The target is a viral A-type inclusion protein from Mariniradius, or possibly one domain of it.

Target sequence: MKKSWILLVSLIWFLLACGDNLKKENDSLKEDVIAIHDEVMPLMGDLKNYQKQVEKRISQADSLGMSPEEVADLKVMAGDLGNSFEGMFVWMRQFKSSYDDMTDEQVRDYLLEQKILIEKVNADIKKSMDSYKAKFGEK

Starting binder sequence: DDDDDEEELLYELFFLLWRIIRIERRLLKNSPRLADELLRIYFRVAEDATPAGIIEKMFYVIDIVYKYIYD

A model of the two together, with the target as the first chain:
């Protein structure tokens, strides 16, 4: 009887400790997701400006003597810049920062999924901006 | 060019709100519920991003933090 009761109490304490670790893990995951968002937020003004500069160059294609291939390449770049910019706001509109109706495991799964999504947004922004800089230099 | 000016104002206000949220969340780190509420306010700005709406959210955030720190 005493042995069985001690094993049951020990199992209960172990389960409680696992729950506390998951809450800490979820707090850390949430901050990781926000940090990935925050990393590129200062770039958003430049990202929009790069898009506008590419669109302006496209509008000047005839006076600049640009080939149809050059124009097509710039249209792809402008699209990539615009899509990566919009991608941040698409992500923000669906991101939940409060989890009242979710279990700790549901929160972990949600945040892991959201981390993948914001990592793609972050990478798309950096990639489109790097393509601009490779073509036109740093501005 | 007037359309560009309004769009630029919108992004400047949005960027300013983002900086405010980053600073104020650190002040509220010992109140996770209020810190999470600031995040909720911030992410909802993307649903209806207008200059007036962003300014309203800025005042609401400042009011929350002021009451927390000084009450």
């Amino acid at each position: 009887m005493k042995k069985s009761w001690i094993l049951l109490v020990s199992l209960i304490w172990f389960l409680l400790a696992c729950g506390d670790n998951l809450k800490k893990e979820n707090d850390s995951l949430k901050e990781d997701v926000i940090a990935i968002h925050d990393e590129v937020m200062p770039l958003m003004g430049d990202l929009k400006n790069y898009q506008k500069q590419v669109e302006k160059r496209i509008s000047q294609a005839d006076s600049l003597g640009m080939s149809p291939e050059e124009v097509a390449d710039l249209k792809v770049m402008a699209g990539d810049l615009g899509n990566s910019f919009e991608g941040m706001f698409v992500w923000m509109r669906q991101f939940k920062s409060s989890y009242d109706d979710m279990t700790d495991e549901q929160v972990r799964d949600y945040l892991l999924e959201q981390k993948i999504l914001i990592e793609k947004v972050n990478a798309d922004i950096k990639k489109s901006m790097d393509s601009y800089k490779a073509k036109f230099g740093e501005k | 060019d007037d359309d560009d000016d309004e769009e630029e104002l919108l992004y400047e206000l949005f960027f300013l709100l983002w900086r405010i949220i980053r600073i104020e969340r650190r002040l509220l780190k010992n109140s996770p519920r209020l810190a999470d509420e600031l995040l909720r306010i911030y992410f909802r700005v993307a649903e209806d991003a207008t200059p007036a709406g962003i300014i309203e959210k800025m005042f609401y955030v400042i009011d929350i933090v002021y009451k927390y720190i000084y009450d």

All structures and outcomes described here are computational predictions, and none has been confirmed by experiment.

## Trial 1: D36L

D36, in the binder's second helix, forms a salt bridge with target K30. With leucine in its place, predicted binding is much weaker, and the starting design remains the template, the best design so far. The variant has no reliable binding pose. Leucine is similar in size to aspartate but uncharged, so the lost pairing with the lysine is a likely cause.

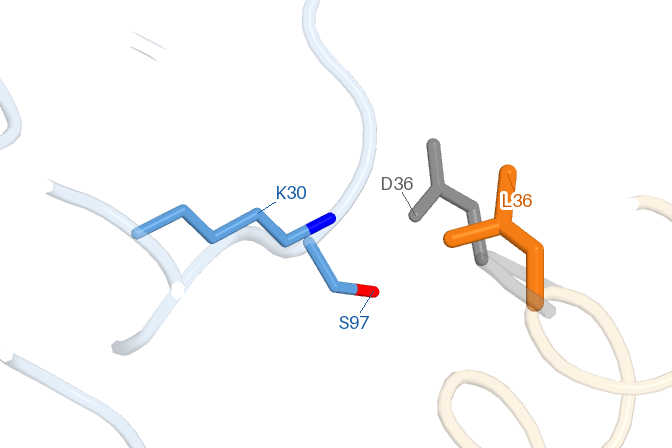
D36L near target K30 and S97, with the old side chain in gray, the new one in orange and target residues in blue. Dashes in these pictures mark polar contacts in a single prediction; the description keeps to bonds found in a majority of the models.

## Trial 2: A49N

A49 lies in a binder loop and makes no consistent contact with the target. The asparagine variant ranks far lower and is set aside. It cannot be placed on the target with confidence, a result the contacts do not explain. A larger, polar side chain may disturb the loop or the binder's own packing.

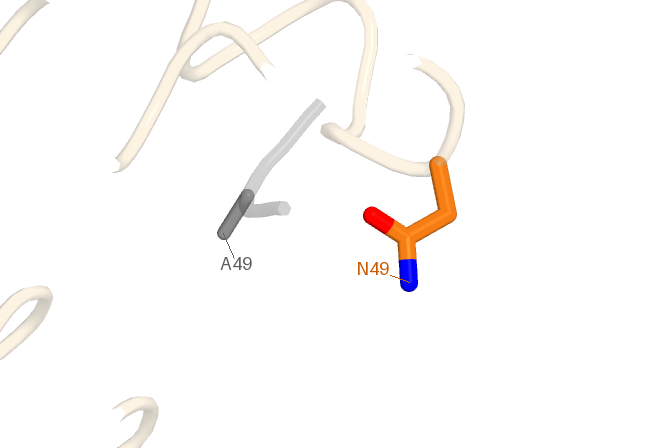
A49N overlaid on the template's pose, with no target residue near enough to show.

## Trial 3: Y42I

Y42, in the binder's second helix, hydrogen bonds to target H37 and packs against both H37 and M92. Isoleucine here is predicted to be deleterious, so the template keeps its tyrosine. The binder adopts a different pose, in which I42 has no lasting contact with the target. A short, branched side chain probably cannot span the same distance, and it has no polar group to offer the histidine.

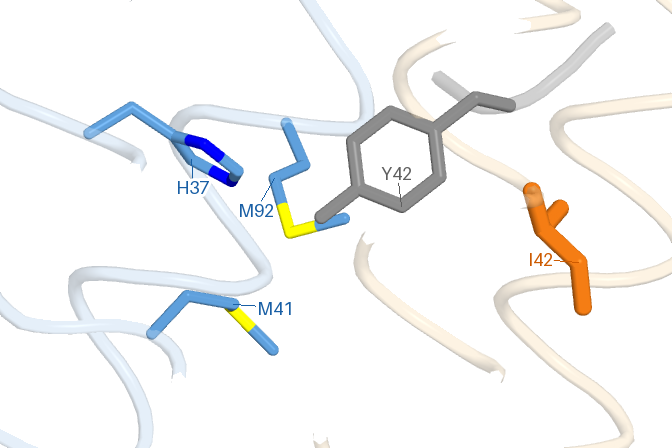
Y42I with target H37, M41 and M92.

## Trial 4: Y42F

Phenylalanine at the same binder position preserves the ring that lies against target H37 and M92 but removes the hydroxyl. This variant is predicted to bind far more weakly and is not retained. No dependable pose emerges. Since only the hydroxyl is missing, the hydrogen bond to H37 appears important, and a hydrophobic ring alone seems insufficient.

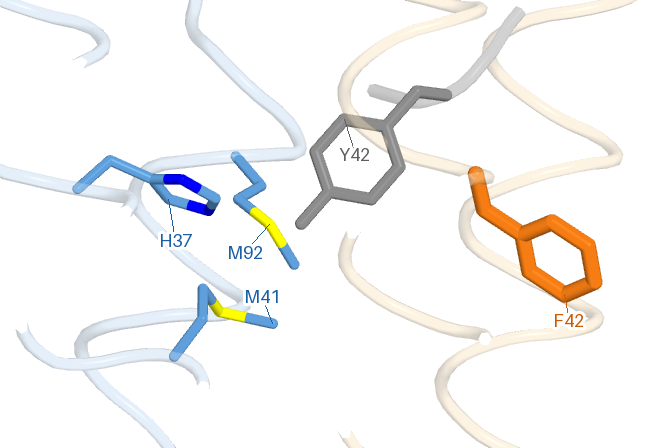
Y42F beside target H37, M41 and M92.

## Trial 5: R40D

R40, in the binder's second helix, only grazes target S97. Replacing it with aspartate gives stronger predicted binding, and R40D enters the template. D40 is just as marginal a contact for S97, but binder E47 now packs against target R93. The benefit may therefore be indirect, perhaps because the shorter, oppositely charged side chain lets the helix settle a little differently.

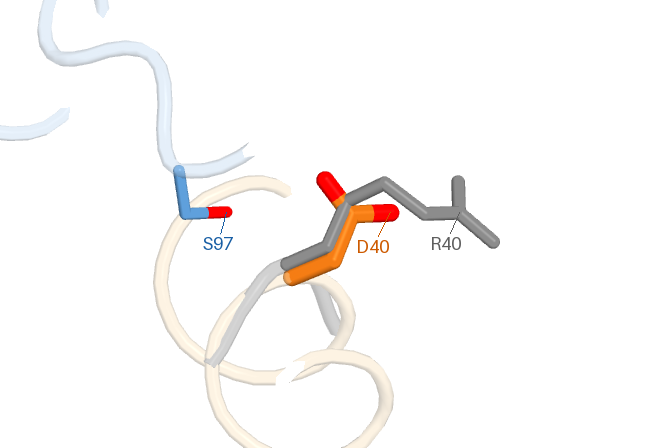
R40D next to target S97.

## Trial 6: Y11M

Y11, in the binder's first helix, rests against target K48, F85 and F89. Methionine is predicted to be neutral, and the template is unchanged. M11 packs against target M44 and F85, while binder E7, L39 and A46 gain contacts with target K48, S97 and F89, respectively. A flexible, nonpolar side chain seems to suit this largely hydrophobic patch about as well as a ring, with the other contacts possibly making up for those lost.

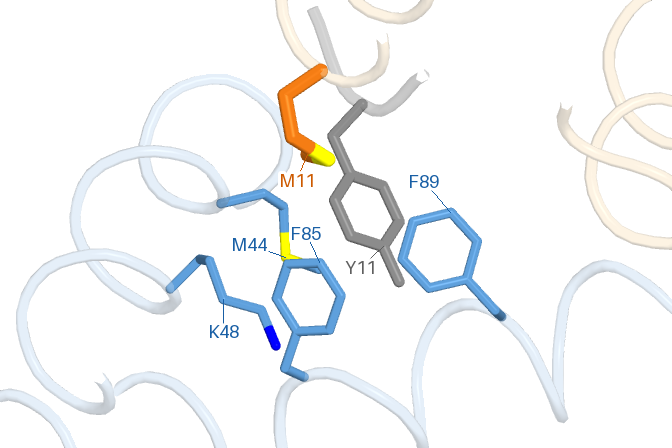
Y11M among target M44, K48, F85 and F89.

## Trial 7: Y42R

Arginine replaces binder Y42, the residue that hydrogen bonds to target H37 and lies against M92. The design ranks much worse, and tyrosine stays. The prediction yields no convincing pose. Arginine can donate hydrogen bonds, but it is flexible and brings a charge next to a methionine. Taken with the isoleucine and phenylalanine results, this suggests that the site needs an aromatic ring and a hydroxyl together.

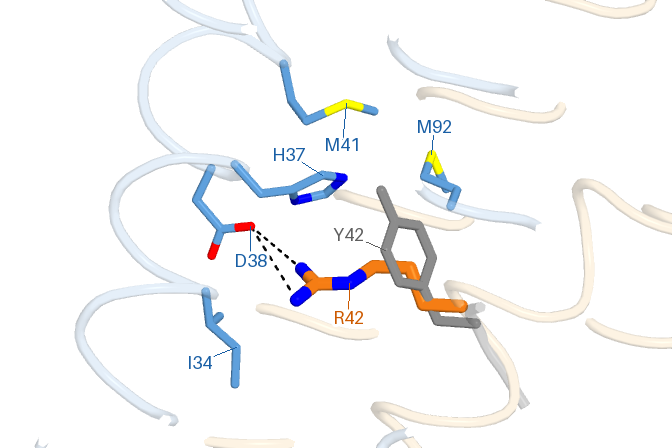
Y42R with target I34, H37, D38, M41 and M92.

## Trial 8: E47R

E47, late in the binder's second helix, packs against target R93. With arginine here the binder is predicted to bind far more tightly, and the template now carries R40D/E47R. R47 keeps the packing against R93 and adds hydrogen bonds to the backbone of target R93 and F95. Elsewhere, binder F43 gains a contact with target S97, and binder F14 loses one with target M41.

Glutamate might seem the natural partner for a target arginine, but the new bonds are to the main chain. R93 and F95 lie where a target helix gives way to a loop, a place where backbone carbonyls are often exposed. Arginine can donate hydrogen bonds to such oxygens whereas a charged glutamate cannot, which probably accounts for the gain.

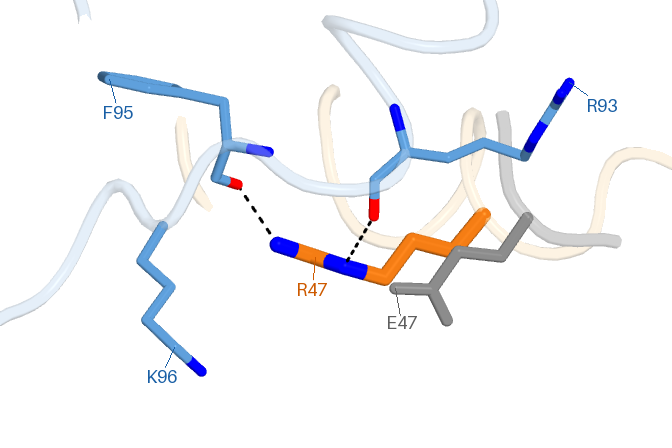
E47R alongside target R93, F95 and K96.

## Trial 9: F14Y

F14, in the binder's first helix, packs against target F89 and M92. Adding a hydroxyl to its ring makes predicted binding much weaker, so phenylalanine is kept. Y14 touches the same target residues, and the contact between binder F43 and target S97 disappears. These modest changes hardly explain so large a penalty. One possibility is that the hydroxyl is pushed into nonpolar surroundings without a hydrogen-bonding partner.

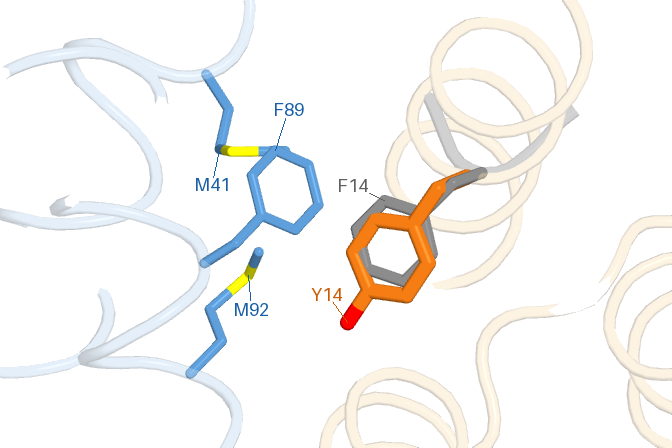
F14Y with target M41, F89 and M92.

## Trial 10: W18F

W18, in the binder's first helix, hydrogen bonds to target D38 and packs against D38, M41 and P42. The phenylalanine variant ranks about the same and is not carried forward. F18 keeps the packing without the hydrogen bond, and binder F14 regains its contact with target M41. Covering this surface with a ring appears to matter more than the bond to D38.

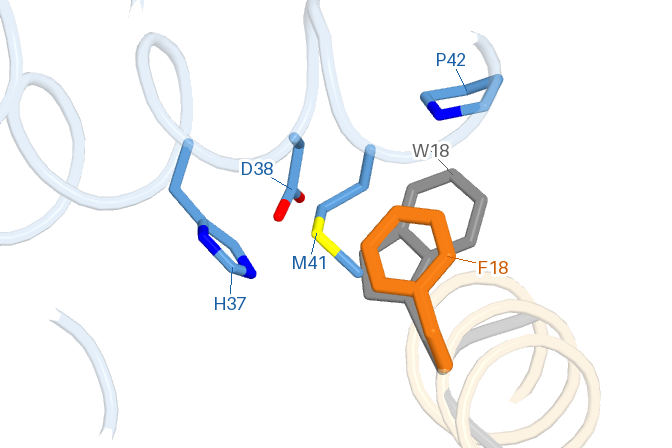
W18F against target H37, D38, M41 and P42.

## Trial 11: R44E

R44 belongs to the binder's second helix and has no persistent target contact. Reversing its charge is predicted to be neutral, leaving the template as it is. E44 does not engage the target either, which probably explains why both charges are tolerated.

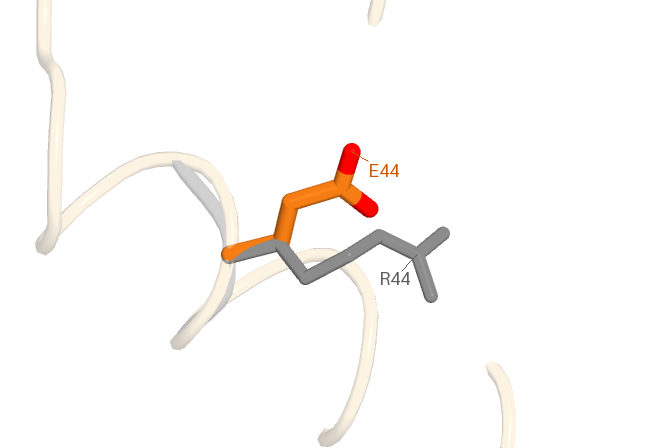
R44E, with no target residue within drawing range.

## Trial 12: A49N

Asparagine again replaces binder A49, the loop residue without a regular target contact, this time in the R40D/E47R template. The substitution is predicted to be strongly deleterious and is dropped. Once more there is no reliable pose, and no lost contact at this position to account for it. The same penalty in both backgrounds points to a possible role for A49 in the binder's own structure.

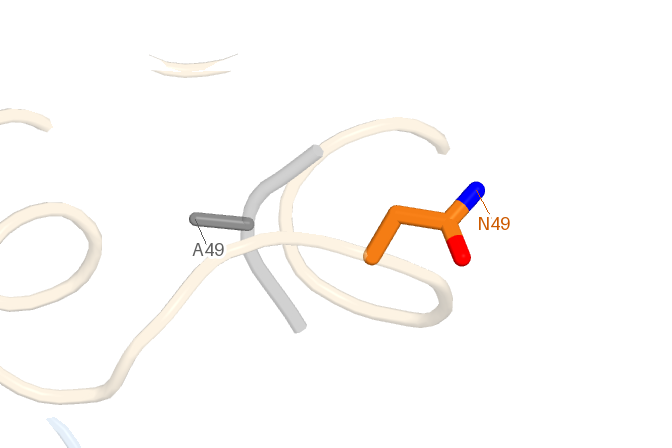
A49N superimposed on the R40D/E47R template's pose, with no target residue close enough to draw.

## Trial 13: R22K

R22, in the binder's first helix, forms a salt bridge with target D38 in the starting design but only brushes it in the template. Lysine leaves predicted binding essentially unchanged, and arginine is retained. K22 does form a salt bridge with D38. That this brings no clear gain suggests the pairing contributes little, perhaps because water competes for both charges.

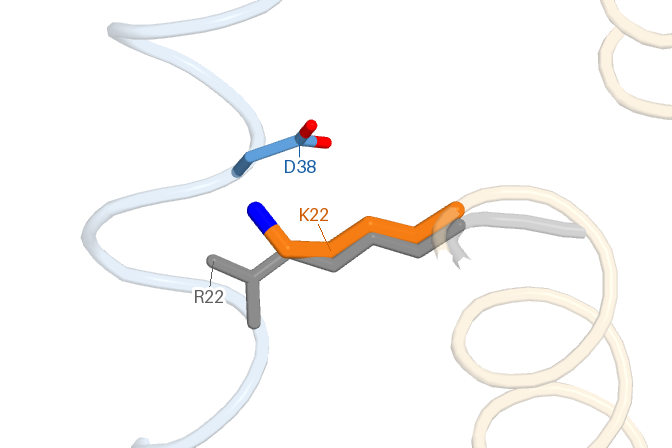
R22K near target D38.

## Trial 14: D5E

D5, early in the binder's first helix, makes no sustained contact with the target. The glutamate variant ranks level with the template and does not replace it. E5 also stays clear of the target, so a slightly longer side chain of the same charge presumably has little to affect.

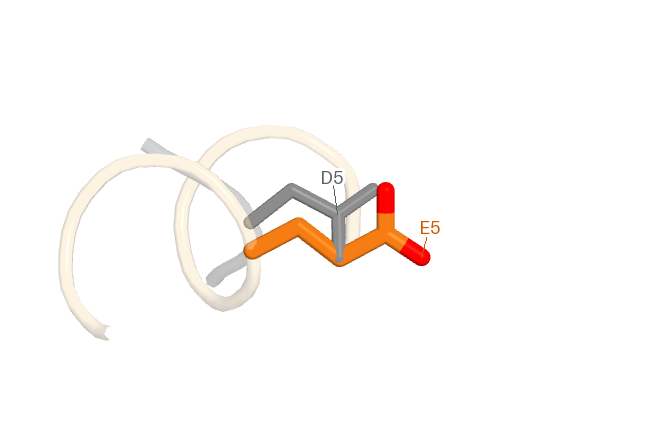
D5E, with no target residue near enough to appear.

## Trial 15: E8S

E8, in the binder's first helix, has only a glancing contact with target K52. Serine is predicted to be neutral here, and the template keeps E8. S8 touches K52 just as lightly. The opposite charges of glutamate and lysine seem to add little when the two scarcely meet.

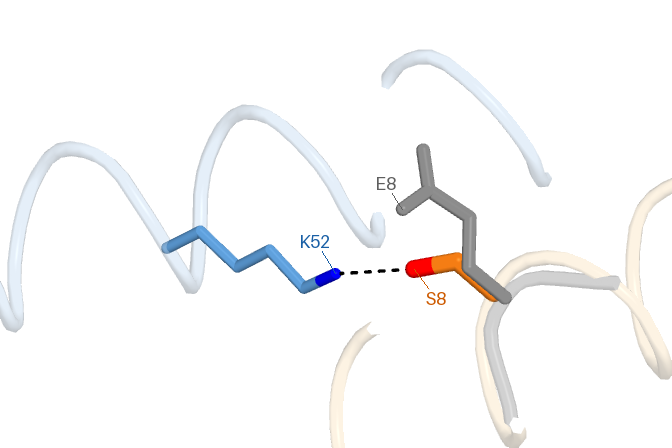
E8S near target K52.

## Trial 16: R47M

Binder R47 packs against target R93 and hydrogen bonds to the backbone of R93 and F95. With methionine, the design ranks far lower, so arginine remains. The variant cannot be positioned confidently on the target. Methionine offers a long side chain but no hydrogen-bond donor, which supports a role for the backbone bonds. Their loss may not be the whole explanation, since designs with E47 lack them too and still adopt a pose.

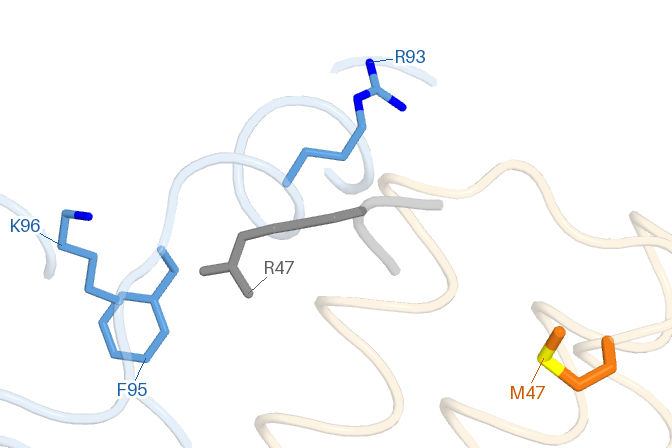
R47M overlaid on the template's pose, with target R93, F95 and K96.

## Trial 17: D40R

In the current template, binder D40 hydrogen bonds to target S97. Restoring the original arginine leaves predicted binding about the same, and D40 is kept. R40 makes only faint contact with target S97 and S98. The hydrogen bond thus seems dispensable, and the earlier advantage of aspartate is no longer evident once R47 is present.

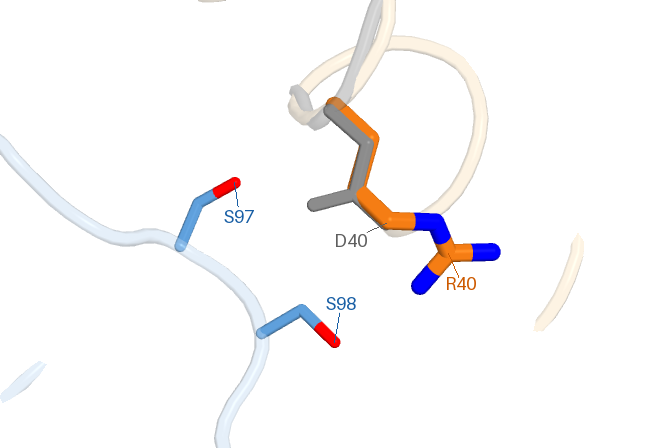
D40R beside target S97 and S98.

## What the target asks of a binder

The best design overall carries R40D/E47R. It ranks far higher than the starting design, and its interface is predicted with confidence.

Final binder sequence: DDDDDEEELLYELFFLLWRIIRIERRLLKNSPRLADELLDIYFRVARDATPAGIIEKMFYVIDIVYKYIYD

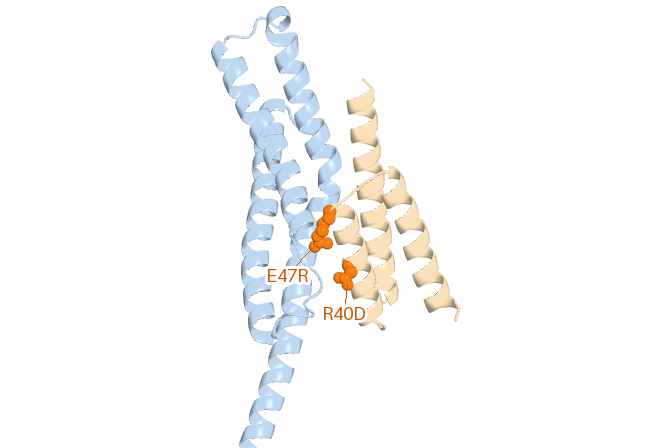
The final complex, with the target in pale blue, the binder in pale orange and the side chains changed from the start as orange spheres.

The predictions favor a hydrophobic core of contacts held in place by specific polar groups. On the binder's first helix, Y11, F14, F15 and W18 cover target M41, P42, M44, F85, F89 and M92. Position 11 accepts methionine and position 18 accepts phenylalanine, but position 14 favors a ring without a hydroxyl. On the second helix, L39, F43 and A46 pack against the surface formed by target I34, W91, M92, F95 and S97, although these binder positions, like F15, are untested.

The favored polar groups are an aspartate at binder position 36 for target K30, a tyrosine at 42 for H37, and an arginine at 47 for the backbone of R93 and F95. Arginine at 47 gives the largest predicted gain. Binder positions 5, 8, 22 and 44 tolerate the substitutions tried, and position 40 takes aspartate or arginine when R47 is present. The predictions argue against leucine at 36, methionine at 47, tyrosine at 14, and isoleucine, phenylalanine or arginine at 42. They also disfavor asparagine at 49, even though the alanine there makes no consistent contact with the target.